How does a nanobody hold on to a surface where oily and charged side chains lie close together? The site on this target, a phosphoribosyltransferase domain-containing protein from Methylococcales, is built from helices, strands and loops that mix leucines and methionines with arginines and glutamates. A binder has to cover the greasy parts without stranding a polar group away from water. Every structure and outcome here is a model's prediction, and none has been measured.

Target sequence: MICGACLKNPPYFDETVALWHYQTPIQALISTLKFRGKIPIGRLLGRMMANSLRAQEAIPEVIIPVPLHPIRYRQRGFNQAAEIARPIAAILNIPMNMRLCHRALPTQPQTHLNAKARRKNMKKAFQVKGVLKYKHIAIVDDVMTTGTTANELAKTLKQHGAEKVEIWVSARA

Starting nanobody: QVQLVETGGGLVQPGGSLRLSCTASGFSLSGAVLTWYRQAPGKQRELVAVINEELNFTNYTDSVRGRFTISRDNTKNMVYLQMNSLKPEDTAVYYCNVLFRRSWGQGTQVTVSS

This is the structural model for those sequences.
């Protein structure tokens, strides 16, 4: 499912798949999940997505959960994208990689950077650590709003040799 | 090769009943989010019903709630739509699908006419 209205410029990602997208009978499904107390909602969403994604013809080589900013990880204690991705990886038998990509940190002291370096540092949202050997990648996130995060990560991955990048999200706002 | 084939449509009088069947091949329905859609002449395809067994979840669009029942049989890899108290406004081509799947089968025609 691709939202053309949300992406006026050609995006770097090739397809978007969302579990939930403002259709009334399906919206109740998401609401039901939010009030279940016994199983983490990310694990349930991931299983539902994986069991439905098995109907797809092409399977990515690797699943990359969107890296959570370190500041937010300290606040939350976990990466929800990773919790969604984990059952997807297990059920589809696709490796999950959390080490290849990370966010550029805004906590770097800016007193040692001129204005041009600070702007470039703030614009570079993601970095690839090591060698990207995968051509077909699925990025997993919990919510997609404008698509900017997904697009920046997809851009970084394609600049490092990826050929097809899909976005798998639980919800699209 | 993933395929979904709809059957069971037909001509029925108002107030009558039909049971639609959808046979899946090439993947297991177990745990998937399964759907029925319909498309009336000149209208957009609309979601009618949804089921997921893992969550014991079913839901329906308002116009069919209480009259239609979605169900499934994992051993036969099938999904069903039991349609009771049919009305002329239910006349449409009915399609089954799986959430995220962008391909559609031929559908099955349901015609409710007095």
């Amino acid at each position: 499912m691709i939202c053309g209205a949300c992406l006026k410029n050609p995006p770097y990602f090739d397809e978007t798949v969302a579990l939930w997208h403002y259709q009334t009978p399906i919206q109740a499904l998401i609401s039901t999940l939010k009030f279940r107390g016994k199983i983490p909602i990310g694990r349930l969403l991931g299983r539902m997505m994986a069991n439905s994604l098995r109907a797809q013809e092409a399977i990515p080589e690797v699943i990359i959960p969107v890296p959570l900013h370190p500041i937010r990880y300290r606040q939350r204690g976990f990466n929800q994208a990773a919790e969604i991705a984990r059952p997807i990886a297990a059920i589809l038998n696709i490796p999950m990689n959390m080490r290849l990509c990370h966010r550029a940190l805004p906590t770097q002291p800016q007193t040692h950077l001129n204005a041009k370096a600070r702007r470039k540092n703030m614009k570079k949202a993601f970095q690839v650590k090591g060698v990207l050997k995968y051509k077909h990648i699925a990025i997993v996130d919990d919510v997609m709003t404008t698509g900017t995060t997904a697009n920046e990560l997809a851009k970084t991955l394609k600049q490092h040799g990826a050929e097809k990048v899909e976005i798998w999200v639980s919800a699209r706002a | 090769q993933v395929q979904l084939v709809e059957t069971g449509g037909g001509l029925v009088q108002p107030g009558g009943s039909l049971r639609l069947s959808c046979t899946a091949s090439g993947f297991s329905l177990s745990g998937a989010v399964l759907t029925w859609y319909r498309q009336a002449p000149g209208k957009q395809r609309e979601l009618v019903a949804v089921i997921n067994e893992e969550l014991n979840f079913t839901n329906y669009t308002d116009s069919v709630r209480g009259r239609f029942t979605i169900s499934r049989d994992n051993t036969k890899n099938m999904v069903y739509l039991q349609m009771n108290s049919l009305k002329p406004e239910d006349t449409a081509v009915y399609y089954c699908n799986v959430l995220f799947r962008r391909s559609w089968g031929q559908g099955t025609q349901v015609t409710v006419s007095s």

Residues are numbered sequentially along each chain, not by an antibody scheme. The starting design is the current lead until a trial improves on it.

## Trial 1: Positions 28 and 99

Should S28Q + L99N go forward into affinity maturation? No, the pair is predicted to undermine binding. The binder's S28, in CDR1, only grazes the target's R54, while L99, in CDR3, rests against the target's L19. The variant cannot be placed reliably, so its new contacts are unknown. A polar amide may be a poor partner for leucine, but either swap could be responsible.

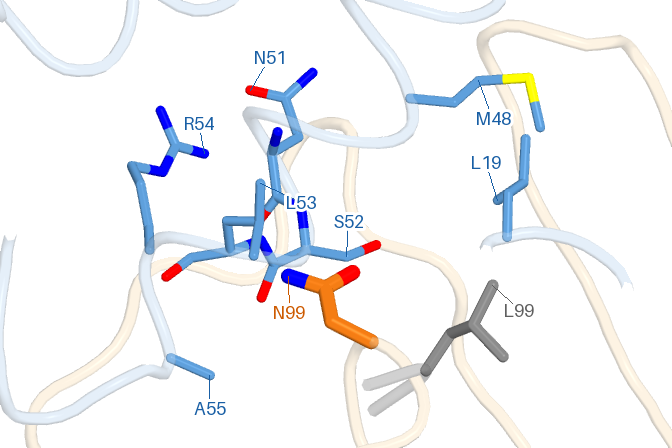
L99N overlaid on the earlier pose near the target's L19, M48 and S52, with the old side chain gray, the new one orange and target residues blue. Here and below, any dashes link polar atoms that lie close in one sampled model; the description keeps to bonds found in a majority of the models.

## Trial 2: Position 31

What does G31S do to affinity for the target? It lowers the predicted affinity. The binder's G31, in CDR1, brushes the target's M48 and N51, and with serine the model settles on no dependable arrangement. Glycine takes up little room and allows unusual backbone angles, and the loop may need either property.

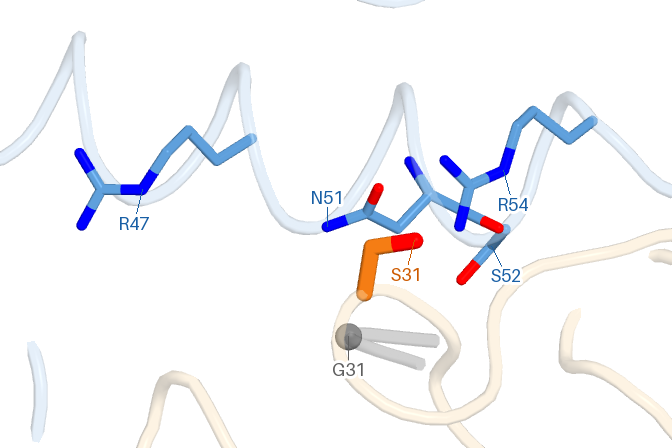
G31S overlaid on the earlier pose beside the target's R47, N51, S52 and R54.

## Trial 3: Positions 52 and 55

Is N52D + L55I an upgrade over the current lead? No, it is a predicted downgrade. In the binder's CDR2, N52 lightly touches the target's M48. L55 nestles against the target's L33, L44 and M48 and makes a backbone hydrogen bond to R36. The variant's position is uncertain. A charge beside this oily patch could be costly, as could isoleucine's branch near the backbone, and the trial cannot separate them.

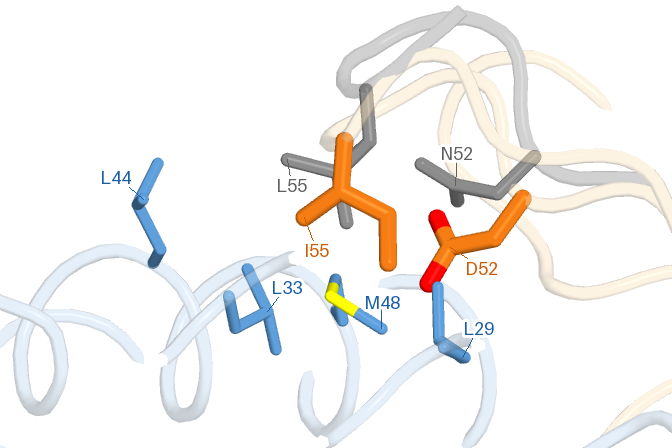
N52D + L55I overlaid on the earlier pose among the target's L29, L33, L44 and M48.

## Trial 4: Positions 30 and 52

Would S30P + N52Y strengthen the binder's grip? No, the modelled grip weakens, and no trustworthy complex emerges. The binder's S30, in CDR1, makes a backbone hydrogen bond to the target's R54, which proline could disturb by constraining the loop. Tyrosine also brings a large ring and a hydroxyl to a position that only skims the target's M48. Neither swap can take the blame alone.

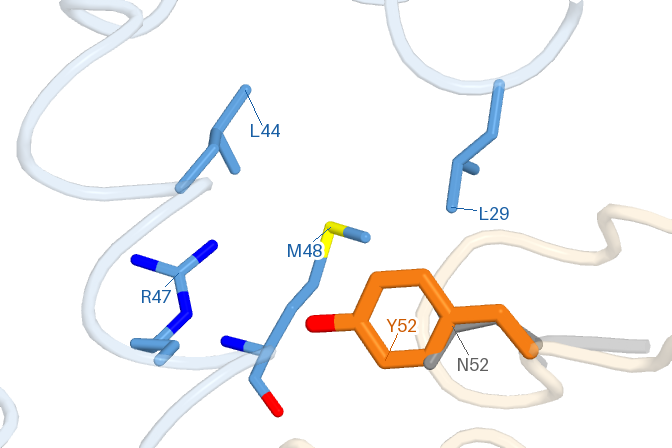
N52Y overlaid on the earlier pose near the target's L29, L44, R47 and M48.

## Trial 5: Position 32

How does predicted affinity change with A32N? It falls. The binder's A32, in CDR1, sits at the edge of contact with the target's N51 and S52. Asparagine could in principle hydrogen bond to either, yet the variant has no well-defined placement. Perhaps there is too little room beside this helix for an amide.

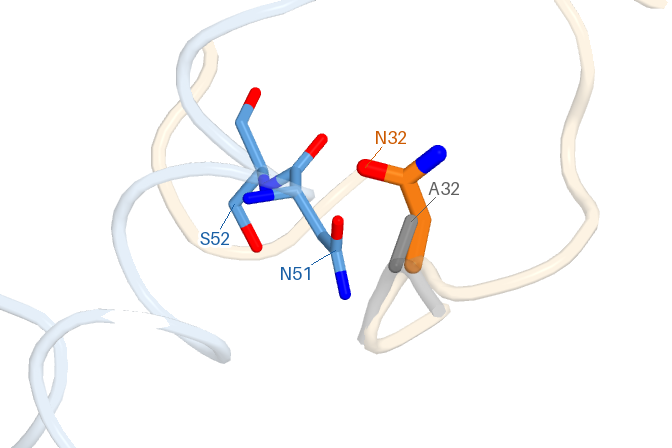
A32N beside the target's N51 and S52.

## Trial 6: Positions 57 and 102

Should F57P + R102T join the design? No, the prediction is that they hurt binding. The binder's F57, in CDR2, lies against the target's A28 and L29, and R102, in CDR3, just reaches the target's M1, E15 and V17. The model is unsure where the variant sits. Losing an aromatic ring over a helix and losing a positive charge near a glutamate are both plausible causes.

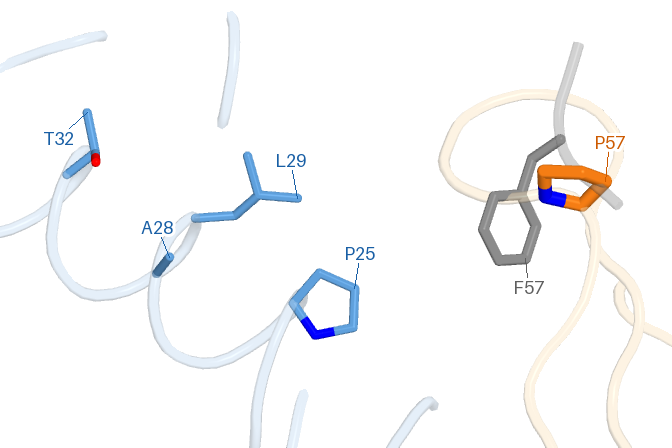
F57P with the target's P25, A28, L29 and T32.

## Trial 7: Position 99

What does L99A do to affinity? It raises the predicted affinity, and this variant becomes the current lead. Alanine keeps the contact that leucine made with the target's L19. Elsewhere, the binder's A32 now presses on the target's S52 and its V33 on L19, while its V50 leaves the target's P25.

A smaller side chain may let CDR1 settle closer. Alanine is also nonpolar, unlike the asparagine tried here in a pair in trial 1.

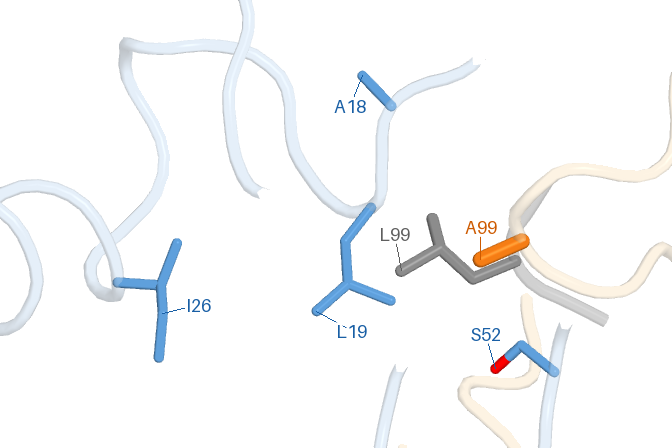
L99A near the target's A18, L19, I26 and S52.

## Trial 8: Position 31

Is G31D an upgrade over the current lead? No, it is a large predicted downgrade. The binder's glycine still skims the target's M48 and N51, and the aspartate variant finds no convincing fit. An acid might seem attractive with the target's R54 nearby, but this result and G31S together suggest that the position tolerates side chains poorly.

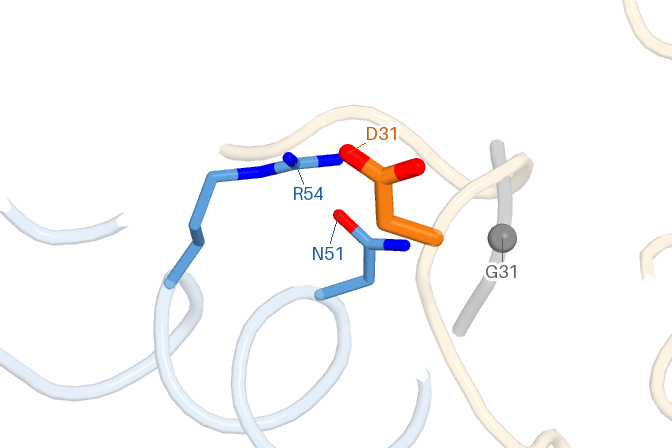
G31D overlaid on the earlier pose next to the target's N51 and R54.

## Trial 9: Position 55

Would L55T tighten the hold on the target? No, the computed hold is far weaker, and the variant's placement is unreliable. In the current lead, the binder's L55 leans on the target's L44 and M48. Threonine is shorter and carries a hydroxyl, so it probably covers these greasy side chains poorly. It also branches near the backbone, like the isoleucine in trial 3.

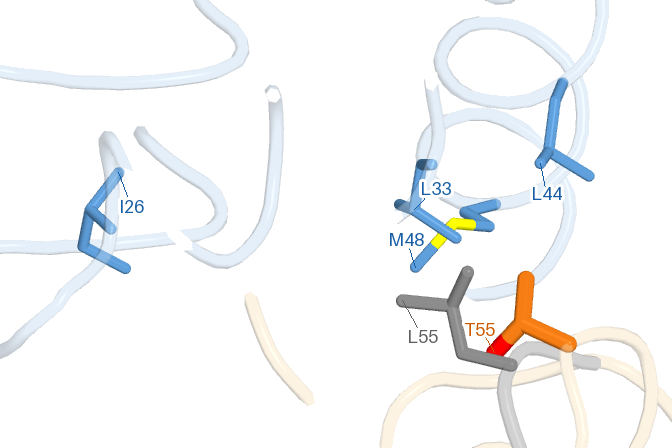
L55T among the target's I26, L33, L44 and M48.

## Trial 10: Position 27

Which way does predicted affinity move with F27W? It drops. The binder's F27, in CDR1, touches the target's A55, and tryptophan keeps that contact while reaching R54 too. The binder's L47, V50 and F57 also gain contacts with the target's Q23, P25 and T32, respectively. These additions do not explain the loss, and they show that touching more of the target need not make a better design.

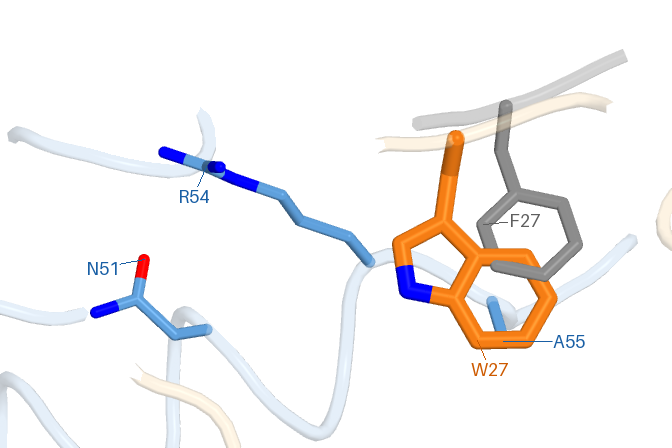
F27W beside the target's N51, R54 and A55.

## Trial 11: Position 100

Should F100L go into affinity maturation? It is optional, since predicted binding is about the same, and the current lead stays. The binder's F100, in CDR3, sits in a largely hydrophobic pocket formed by the target's V17, A18, L19, M49, S52 and L53. Leucine keeps all of these except S52. The pocket appears to accept nonpolar bulk with or without a ring.

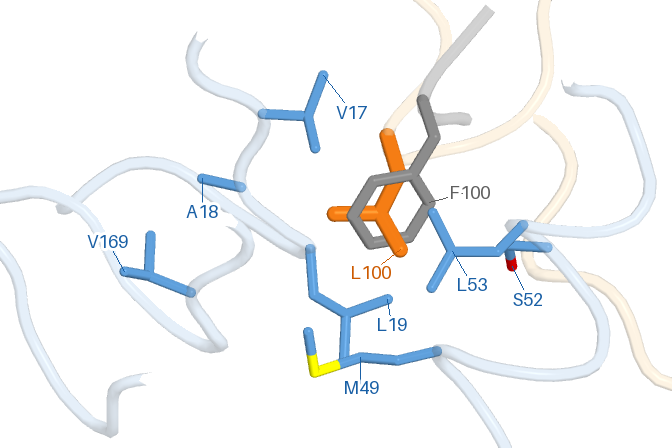
F100L with the target's V17, A18, L19, M49, S52, L53 and V169.

## Trial 12: Position 54

What does E54R do to the binder's affinity? It lowers the predicted affinity sharply. The binder's E54, in CDR2, forms a salt bridge with the target's R47 and lies along L44 and M48. With arginine, no credible complex is predicted. Reversing the charge would remove the bridge and bring two positive groups together, which probably accounts for the loss.

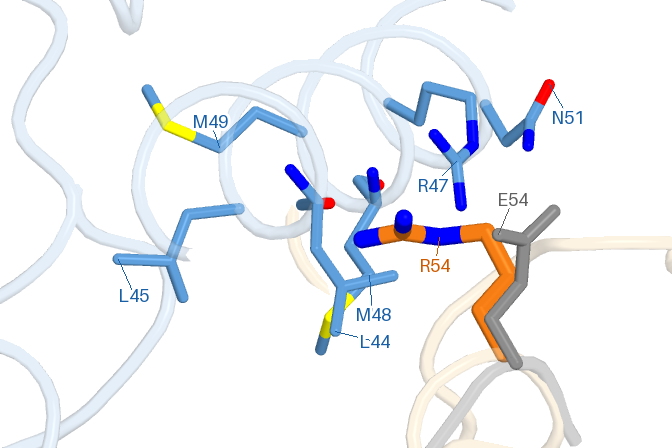
E54R overlaid on the earlier pose near the target's L44, R47, M48 and N51.

## Trial 13: Positions 31 and 98

Does G31R + V98Y improve on the current lead? No, it is predicted to be much worse, and its position on the target is unresolved. The binder's G31 lies just off the target's M48 and N51, and V98, in CDR3, contacts the target's S52. Both swaps add considerable bulk beside the same helix, so crowding is plausible. The earlier G31 results cast suspicion on arginine, but tyrosine may contribute too.

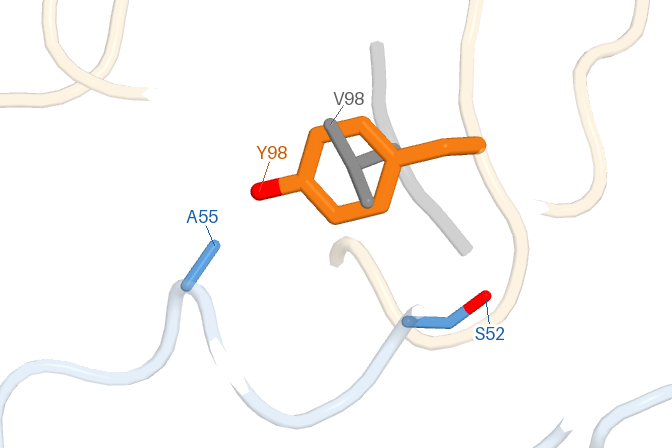
V98Y next to the target's S52 and A55.

## Trial 14: Position 52

Would N52F strengthen the grip? Yes, it strengthens predicted binding, and the variant becomes the current lead, carrying L99A with it. The binder's N52 rests on the target's M48, whereas phenylalanine meets the target's W20 and I26. The binder's A32 gives up its packing against the target's S52.

A nonpolar ring probably suits these hydrophobic neighbors better than an amide does. The similar tyrosine lost in trial 4, but it had an extra hydroxyl and came with S30P.

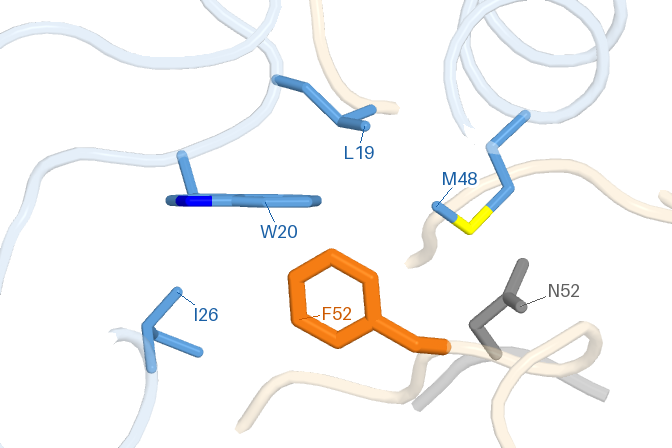
N52F among the target's L19, W20, I26 and M48.

## Trial 15: Positions 59 and 100

What happens to predicted affinity with N59W + F100L? It rises, and both swaps pass into the current lead. The binder's N59, in CDR2, touches the target's P25, while tryptophan spreads across both T24 and P25. L100 stays in its pocket but lacks phenylalanine's contact with the target's S52 and its backbone hydrogen bond to Q56. The binder's R101 gains packing against the target's A55, and its R102 against E15 and V17.

Aromatic rings often stack well on proline, and F100L alone was neutral in an earlier lead. That points toward tryptophan, but N59W is never tested alone, so the gain belongs to the pair.

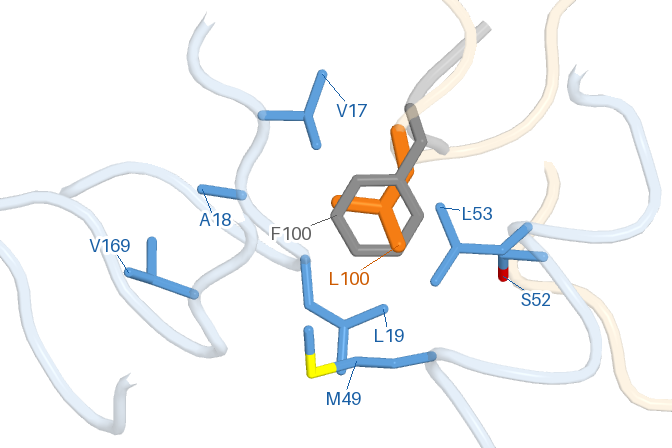
F100L near the target's V17, A18, L19, M49, S52 and L53.

## Trial 16: Position 54

Should E54Q be carried forward? No, it is predicted to undermine binding severely. The binder's E54 lies against the target's R47 and M48 and keeps its salt bridge to R47. Glutamine has nearly the same shape without the charge, yet the model cannot place this variant with confidence. Together with E54R, this suggests that the negative charge itself matters.

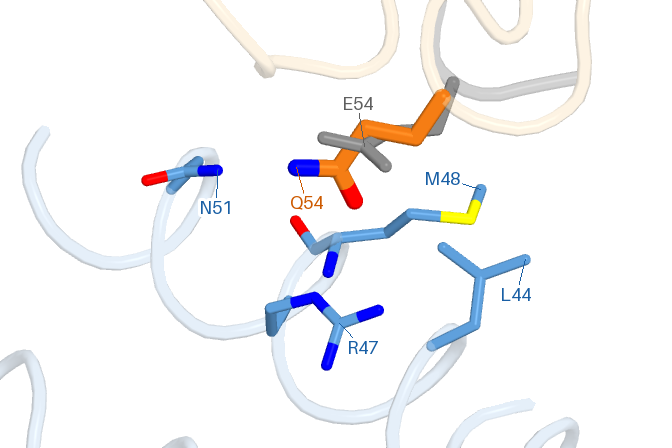
E54Q beside the target's L44, R47, M48 and N51.

## Trial 17: Position 52

What does F52T do to affinity? It lowers the predicted affinity, so phenylalanine stays. The binder's F52 contacts the target's I26, whereas threonine touches M48, much as asparagine did.

The surrounding contacts shift too. The binder's V50, E54 and L55 pick up the target's W20, L44 and L33, respectively, but E54 stops packing against R47 and M48, and F57 loses I26. A small polar residue seems unable to replace the ring's cover of I26.

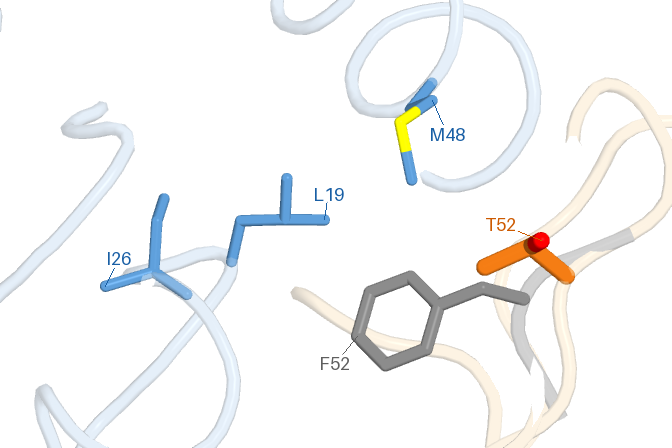
F52T near the target's L19, I26 and M48.

## What this target wants from a binder

The best design overall comes from trial 15 and carries N52F + N59W + L99A + F100L. It is predicted to bind far better than the start, although the model has only moderate confidence in its interface.

Final nanobody: QVQLVETGGGLVQPGGSLRLSCTASGFSLSGAVLTWYRQAPGKQRELVAVIFEELNFTWYTDSVRGRFTISRDNTKNMVYLQMNSLKPEDTAVYYCNVALRRSWGQGTQVTVSS

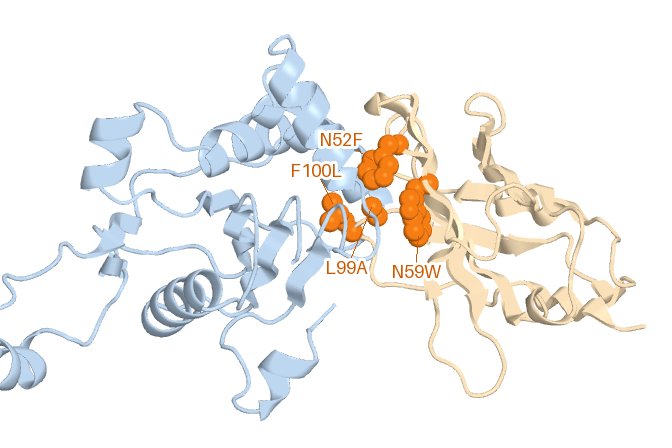
The final complex, with the target pale blue, the binder pale orange and side chains that differ from the start as orange spheres.

In the binder's CDR2, the predictions favor broad hydrophobic coverage beside a negative charge. F52, L55 and F57 gather around the target's I26, with L55 also reaching L29, L44 and M48. W59, which arrived as half of a pair, lies over the target's T24 and P25. The binder's E54 pairs with the target's R47, and neutralizing or reversing that charge is heavily penalized.

In CDR3, they favor a small nonpolar residue at 99, against the target's L19, and leucine or phenylalanine at 100, in the pocket lined by the target's V17, A18, L19, M49 and L53. The binder's R102 ends up with salt bridges to the target's E15 and E166 and a hydrogen bond to Q56, though its contribution is never isolated.

In CDR1, they favor keeping G31 and A32 small beside the target's helix, where the binder's S30 and V33 make backbone hydrogen bonds to the target's R54 and S52. The predictions argue against a side chain at the binder's position 31, asparagine at 32, tryptophan at 27, and threonine in place of the hydrophobic residues at 52 and 55.